# Minibinder variants against a DUF4168 domain-containing protein

The target was a DUF4168 domain-containing protein from Gammaproteobacteria.

Target sequence: MLKKMTALTALFIMALFSGSLQAQQPPAQQAPTPQAAPQIELTSELKSNFVSAYNDIMQIQMRYAQQLQSVTDEAEANGLQQAAQLEMQEAVEDNDLSIQEYNQIIQMASADPELLEELEAAIEAAS

Starting binder: SNFFPPDNLLDLPFQALIRIVRKYRKGGEEERKELERLYDRVLEMIRRHSLNATEELIEILERLQ

Computed backbone of the complex, before any changes:
Amino acid sequence: MLKKMTALTALFIMALFSGSLQAQQPPAQQAPTPQAAPQIELTSELKSNFVSAYNDIMQIQMRYAQQLQSVTDEAEANGLQQAAQLEMQEAVEDNDLSIQEYNQIIQMASADPELLEELEAAIEAAS
Amino acid sequence: SNFFPPDNLLDLPFQALIRIVRKYRKGGEEERKELERLYDRVLEMIRRHSLNATEELIEILERLQ
């Protein structure tokens, strides 16, 4: 029942069926999606701000993960999740990004292997 | 609104950690050992800062449902 490819297939199908009435499969020739969600212009400044925000977010997640290990109560765990979410949102804004811009850059990287490798290299260099 | 997009890619590692802790409270010794290994795996993904860990995190979340 649980196939290891289910999550990838579901994400791929959901994105195409949710955003396009005509696409039954995404062959490369049909792949241009001019009506995809609005994309931002990735300037060097925006990439730098993203890299800083991403590194801050990973550090926040590690800190809260360490606190989560000592939690035995579900209400306390929910409180940690809410606190972590707020802190991550603040980290994005403190790096001169909106939450929308941050999420868009992640989506662009997931669809563009060259951008993904560029951002991963910058993240490693800055961490 | 302060809402993440439906994908919630920023929140996936922490969602997995939260589910592990919830199951850890109710598990027996063998299940707890497996959950400890899974927790360590998610921590490793966070520590590596890898943007392409999404597929593994989704698989982990599905196993923990």
């Amino acid at each position: 029942m649980l196939k290891k490819m289910t999550a990838l297939t579901a994400l791929f199908i959901m994105a195409l069926f949710s955003g396009s009435l005509q696409a039954q499969q995404p062959p490369a020739q049909q792949a241009p999606t001019p009506q995809a969600a609005p994309q931002i212009e990735l300037t060097s400044e925006l990439k730098s701000n993203f890299v800083s925000a991403y590194n801050d977010i990973m550090q926040i997640q590690m800190r809260y993960a360490q606190q989560l290990q000592s939690v035995t109560d579900e209400a306390e765990a929910n409180g940690l999740q809410q606190a972590a979410q707020l802190e991550m949102q603040e980290a994005v804004e403190d790096n001169d990004l909106s939450i929308q811009e941050y999420n868009q850059i992640i989506q662009m990287a997931s669809a563009d292997p060259e951008l993904l490798e560029e951002l991963e290299a910058a993240i490693e260099a800055a961490s | 609104s302060n809402f993440f997009p439906p994908d919630n890619l920023l929140d996936l590692p922490f969602q997995a950690l939260i589910r592990i802790v919830r199951k850890y409270r109710k598990g027996g010794e063998e299940e707890r050992k497996e959950l400890e290994r899974l927790y360590d795996r998610v921590l490793e993904m966070i520590r590596r800062h890898s943007l392409n860990a999404t597929e593994e995190l989704i698989e982990i979340l599905e196993r923990l449902q």

All structures and binding outcomes described here were computed, and none was measured.

## 1. L9->W/L10->H

In the binder's first helix, L9 rested on target I106, while L10 touched target Y102 and made a backbone hydrogen bond to target Q61. Replacing both left predicted binding about the same, and the starting design remained the current lead. W9 added contact with target N103, and H10 reached target I57 and I99. Burying a polar histidine among hydrophobic residues may have offset the extra contact, though neither substitution was tested alone.

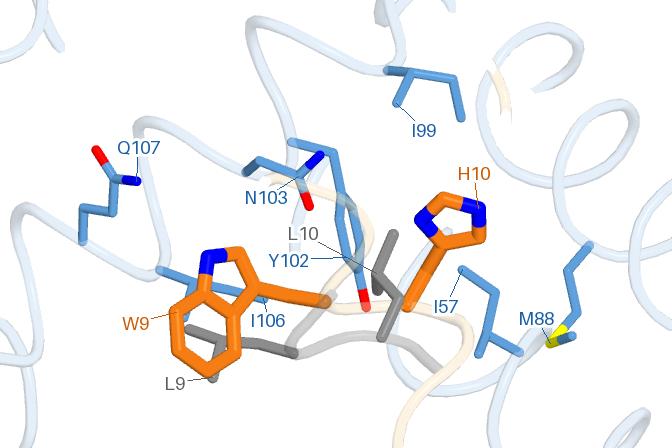
L9->W/L10->H near target I57, I99, Y102, N103 and I106, with old side chains gray, new ones orange and target residues blue. These views use one predicted model apiece and draw its polar contacts as dashes; a bond that most other predictions lack is treated as absent in the text.

## 2. L10->F

Binder L10, which lay against target Y102, became phenylalanine. This variant was predicted to bind far more tightly and became the current lead. F10 kept the backbone hydrogen bond to target Q61, and its ring settled among target I57, Q85, M88, Q89, I99 and Y102. The larger nonpolar side chain probably filled a mostly hydrophobic pocket that leucine had only partly occupied.

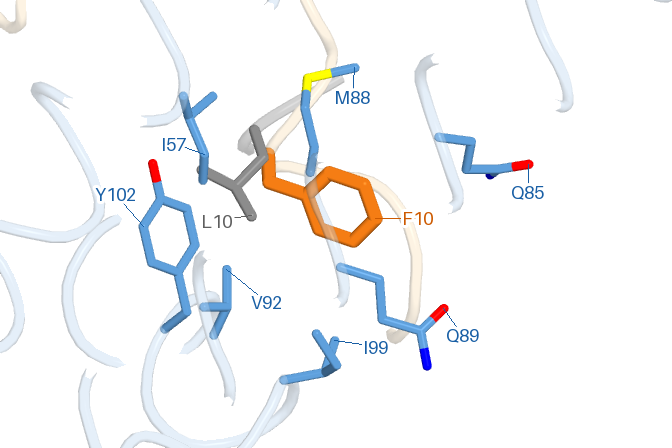
L10->F among target I57, Q85, M88, Q89, I99 and Y102.

## 3. I18->V

On the first helix, binder I18 touched target L68, A77 and Q81. Shortening it to valine gave a poorer predicted binder, so I18 stayed. V18 still met target L68 and Q81 but no longer reached A77, and binder R25 and N52 lost hydrogen bonds to the target. The missing methyl group likely loosened the fit.

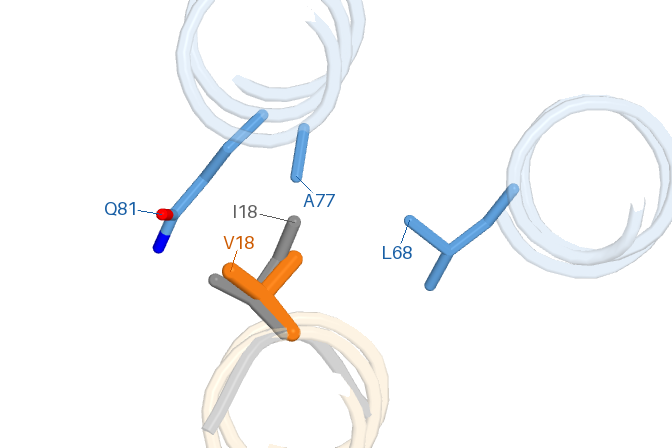
I18->V beside target L68, A77 and Q81.

## 4. L43->M

Binder L43, in the second helix, only grazed target M62, A65 and Q69. Methionine here was expected to enhance affinity, and it joined F10 in the current lead. In a shifted pose, M43 lay against target M62 and A65, binder F14 also met A65, and binder Y39 hydrogen-bonded to target Q69. The longer, more flexible side chain seemed to close a gap that branched leucine had left.

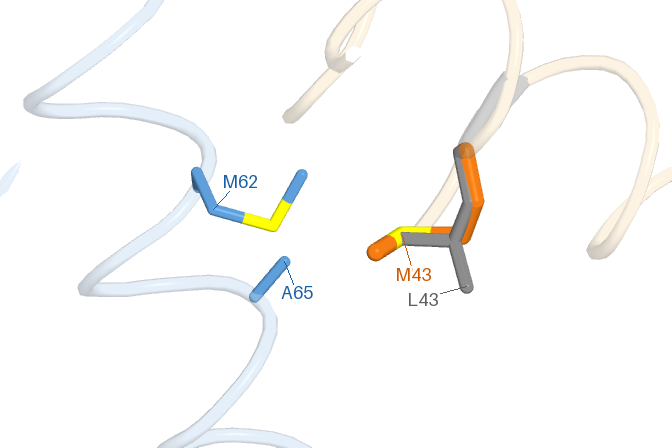
L43->M next to target M62 and A65.

## 5. L17->M/H49->F

Binder L17 sat on target A65, while H49, in the loop after the second helix, hydrogen-bonded to target N55 and touched M58. The pair produced a large predicted loss and was dropped. M17 kept its contact, and F49 traded target N55 for Y54, E120 and I123. The binder moved, separating its F14 from target A65, M43 from target M62 and L51 from target F50. Those losses may have outweighed the new contacts, but neither substitution could be blamed alone.

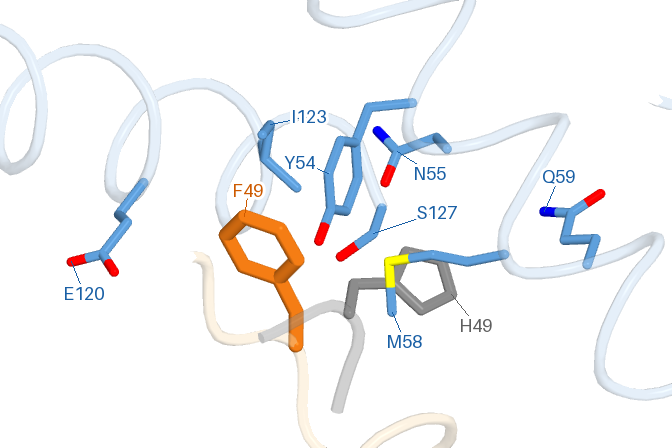
H49->F with target Y54, N55, M58, E120 and I123.

## 6. T54->K/E62->A

Both positions lay in the binder's third helix, where T54 touched target I106 and E62 had no lasting partner on the target. By the model, the variant was much less likely to bind, and it was set aside. No reliable bound structure emerged. A long, charged lysine may have fitted poorly against the target's isoleucine, although an effect of removing the glutamate could not be excluded.

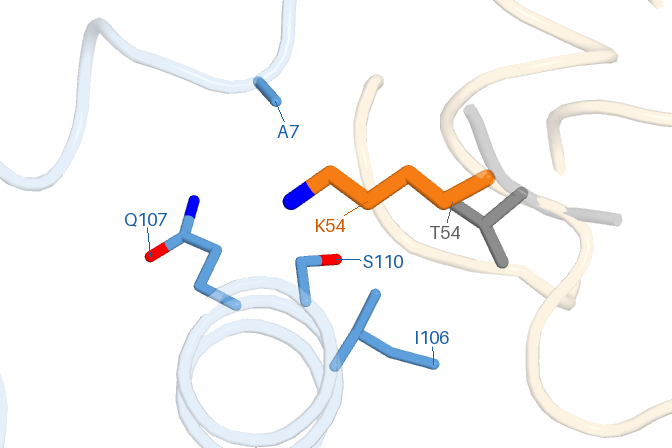
T54->K overlaid on the current lead's pose, near target I106, Q107 and S110.

## 7. H49->G

This substitution removed the side chain of binder H49, which contacted target N55 and M58. The variant was predicted to bind more weakly and was not kept. G49 only brushed target Y54 and M58, and the hydrogen bond to N55 disappeared. Farther away, binder F10 and F14 also lost contacts. Glycine probably left the loop more mobile and with little surface to offer the target.

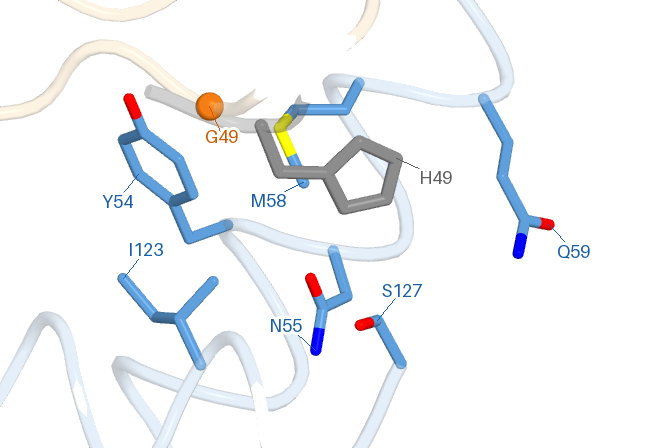
H49->G near target Y54, N55 and M58.

## 8. R19->W

Binder R19 belonged to the first helix but made no persistent contact with the target. Tryptophan left predicted affinity essentially unchanged, and the current lead stood. Although the pose moved, W19 found no partner either. A large hydrophobic ring presumably had little to contribute without a surface to cover.

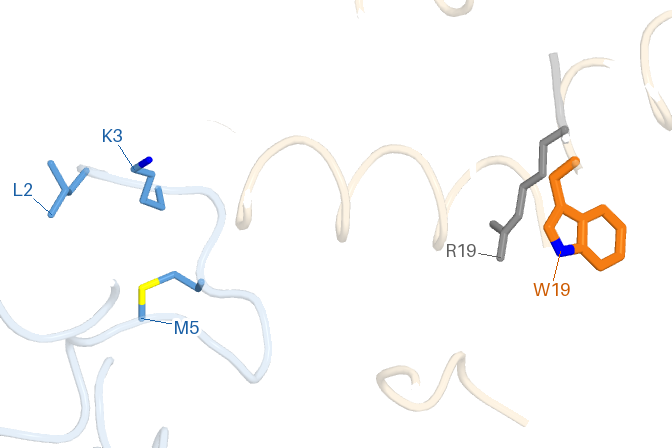
R19->W with target L2, K3 and M5.

## 9. I18->V

Valine was tried again at binder I18, now in the design carrying M43, where the isoleucine touched target L68 and Q81. The predicted loss was large, and I18 was retained. V18 kept both neighbors, but the binder shifted: its F10 and D11 lost hydrogen bonds to target Q61 and Q85, respectively, and its F14 left target A65. The two valine variants suggested that isoleucine's extra bulk helped seat the whole first helix.

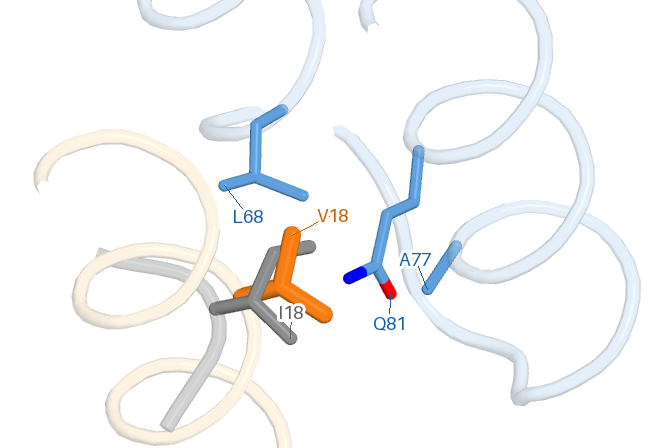
I18->V with target L68, A77 and Q81.

## 10. F3->T

Binder F3, in the N-terminal loop, leaned on target M5 and L8. With threonine there, the design was about as likely to bind, by the model, and the current lead was unchanged. T3 held no stable contact with the target. The hydrophobic contacts between the two N-terminal segments therefore appeared to contribute little.

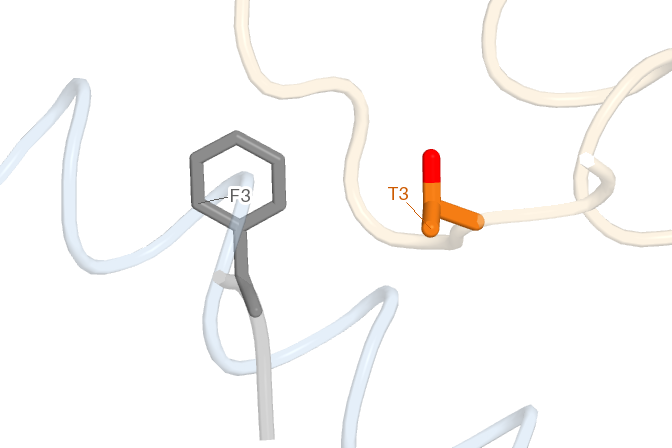
F3->T, with no target residue near enough to be drawn.

## 11. P13->S

Binder P13 lay against target Q61, early in the first helix. Serine was expected to reduce affinity sharply and was not carried forward. The model could not place this variant on the target with confidence, so no contacts explained the result. Proline's rigid ring may have shaped the backbone between binder F10 and F14 in a way that a small, polar serine could not.

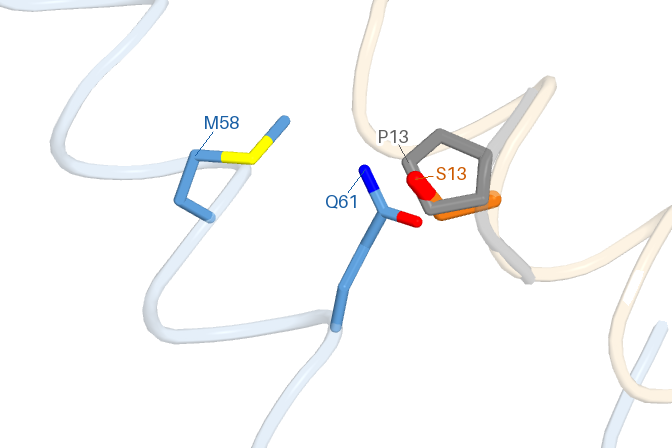
P13->S overlaid on the current lead's pose, beside target M58 and Q61.

## 12. D11->A/H49->P

Binder D11 hydrogen-bonded to target Q85 and touched M88, while binder H49 engaged target N55 and M58. The double substitution gave a better predicted binder, which became the current lead. A11 scarcely reached target M88, but in the shifted pose P49 lay against target E120, I123 and E124. Nearby, binder L51 gained target A109 and moved its backbone hydrogen bond from target Y54 to E120.

Proline may have stiffened the loop in a favorable shape, and alanine may have helped by removing a charge beside the target's methionine. The predicted gain came despite several lost hydrogen bonds and could be credited only to the pair.

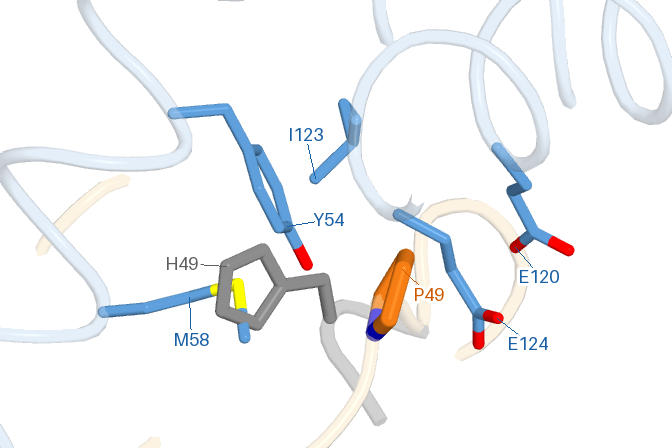
H49->P with target Y54, M58, E120, I123 and E124.

## 13. N8->Y

Just ahead of the first helix, binder N8 touched target Q85. Tyrosine brought neither a clear predicted gain nor a loss, so N8 stayed. Y8 met the same glutamine, while binder F10 lost its contact with it as the pose moved. The bigger ring found no additional partner, which probably explained the even result.

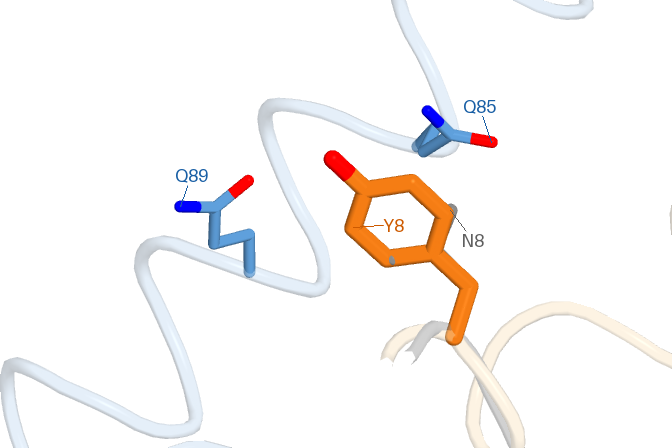
N8->Y beside target Q85 and Q89.

## 14. E36->Q

Binder E36, on the second helix, contacted target L2. Its neutral counterpart, glutamine, was predicted to bind about equally well and was not adopted. The pose shifted, leaving Q36 without a consistent partner. Neither the charge nor this contact with the target's N-terminus seemed important.

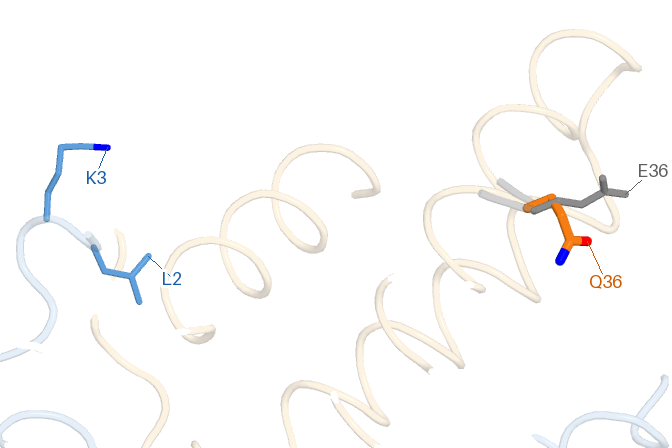
E36->Q near target L2 and K3.

## 15. F14->Y/N52->T

Binder F14 nestled among target Y64, L68, L80 and A84, and binder loop residue N52 touched target L116. This variant was a much poorer predicted binder and was discarded. T52 kept its contact, while Y14 hydrogen-bonded to the backbone of target Y64 and lost L80. With the pose displaced, binder F10 left target Q85 and binder P49 left target E120. Accommodating a hydroxyl in a largely nonpolar site may have cost more than the hydrogen bond returned, though T52 could also have contributed.

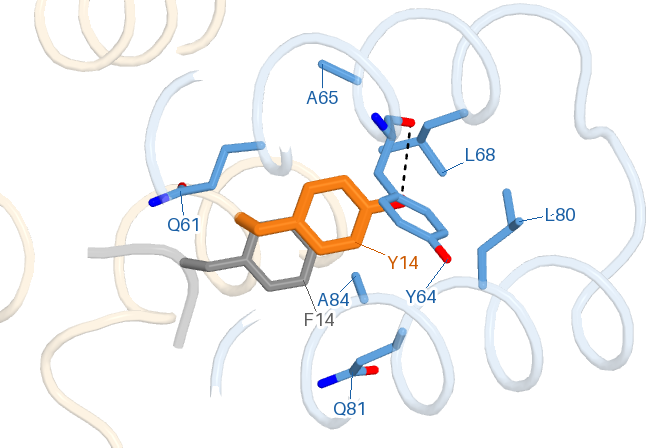
F14->Y among target Q61, Y64, L68, L80 and A84.

## 16. F14->K

Here binder F14 alone was replaced, putting lysine where the ring had met target Y64, L68, L80 and A84. The variant was predicted to bind far more weakly, and F14 remained. No dependable complex was obtained. The likely cause was the cost of placing a charge in a hydrophobic site, combined with the loss of the ring's packing.

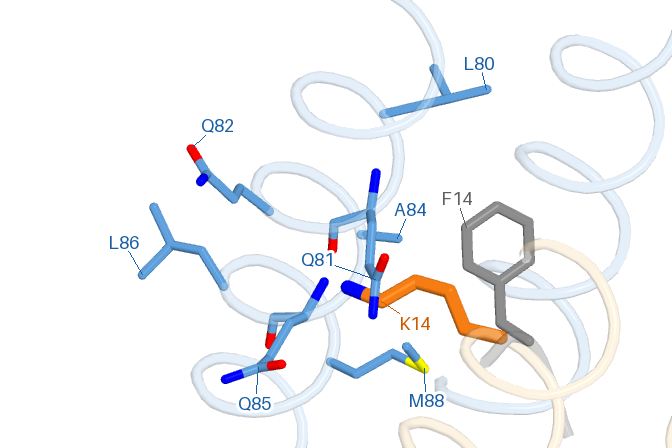
F14->K overlaid on the current lead's pose, near target L80, Q81, A84 and M88.

## 17. R47->K

Binder R47, late in the second helix, made only glancing contact with target M58 and M62. Lysine had no appreciable effect on predicted affinity, and the current lead was kept. K47 skimmed the same methionines. Exchanging one long, positive side chain for another at the edge of the interface apparently mattered little.

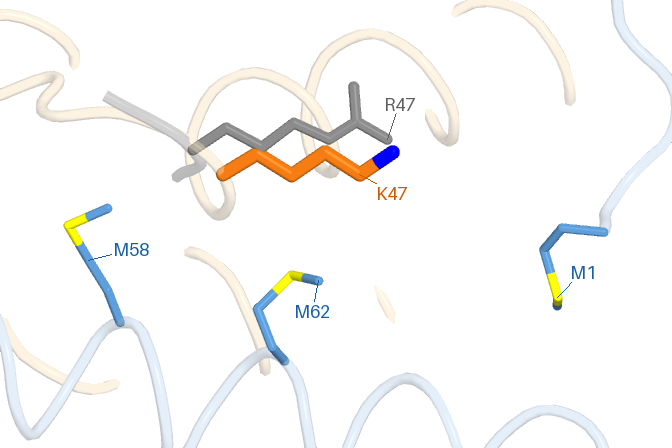
R47->K near target M58 and M62.

## 18. F10->M/F14->L

Binder F10 occupied the pocket around target I57, M88, I99 and Y102, and binder F14 the site around target Y64 and L68. Replacing both rings gave a comparable predicted binder, which did not displace the current lead. M10 retained much of the pocket, reached target V92 and made a backbone hydrogen bond to Q61. L14 touched only target Y64, but in the altered pose binder A11 and Q15 met target Q85 and Q81, respectively.

Aromatic rings thus seemed dispensable, at least in this nonpolar combination. Methionine's length may have let it reach parts of the pocket that the original L10 had missed.

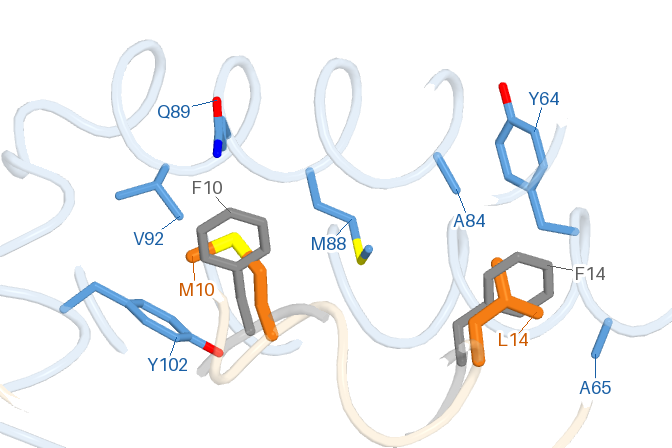
F10->M/F14->L with target Y64, A84, M88, V92 and Y102.

## 19. R25->E/R47->V

Binder R25 hydrogen-bonded to the backbone of target V71, and binder R47 lightly brushed target M58 and M62. Predicted binding was little changed, and neither substitution was kept. E25 had no regular partner, V47 rested on target M62, and the salt bridge between binder R22 and target E74 was lost as the pose shifted. These polar contacts may have been worth little because water competes for them, or the valine may have compensated.

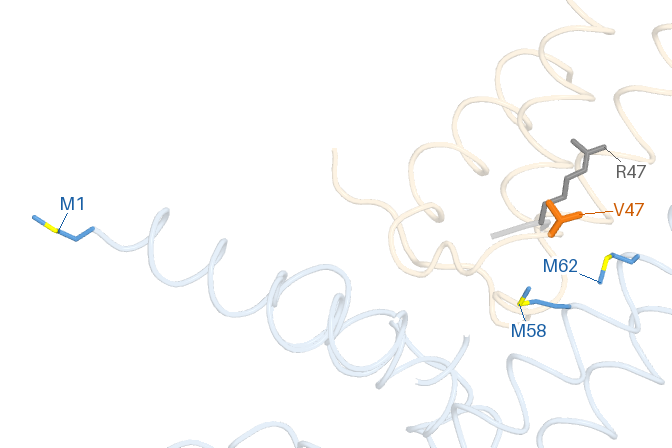
R47->V beside target M58 and M62.

## The best design and what the target favors

The best design carried L10->F/D11->A/L43->M/H49->P, from variants 2, 4 and 12. It was predicted to bind far more tightly than the starting design, and its interface was modelled with confidence.

Final binder: SNFFPPDNLFALPFQALIRIVRKYRKGGEEERKELERLYDRVMEMIRRPSLNATEELIEILERLQ

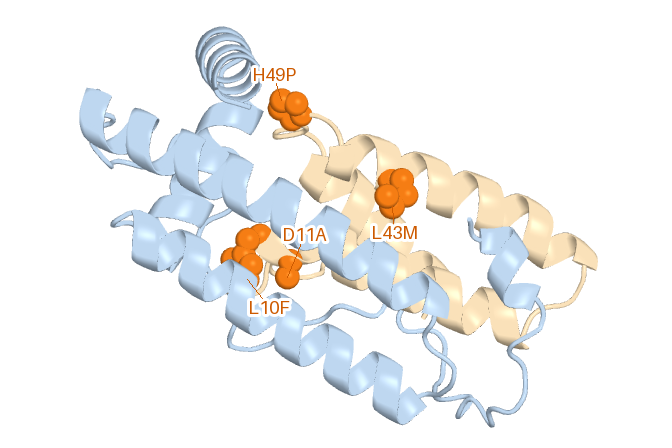
The final complex, with the target pale blue, the binder pale orange and the side chains that differ from the start shown as orange spheres.

The predictions favored a largely hydrophobic interface built on the binder's first helix. Position 10 did best with a nonpolar side chain able to reach target I57, M88, I99 and Y102, and position 14 with a nonpolar one against target Y64. Phenylalanine suited both, and M10 with L14 did about as well. Binder P13 against target Q61, and binder I18 against target L68 and Q81, were preferred to the replacements tried.

On the second helix, the model favored a flexible methionine at 43, facing target A65. In the following loop it favored proline at 49, tested only together with alanine at 11. Binder L51, never varied, sat among target F50, Y54, A109, L116 and L119 and appeared to anchor that loop.

The predictions argued against lysine at binder position 14, serine at 13, valine at 18 and glycine at 49, and against the pairs L17->M/H49->F, T54->K/E62->A and F14->Y/N52->T. The substitutions tried at binder positions 3, 8, 19, 25, 36 and 47 made little predicted difference, so the model favored filling the target's hydrophobic sites over adding bulk or adjusting charge around them.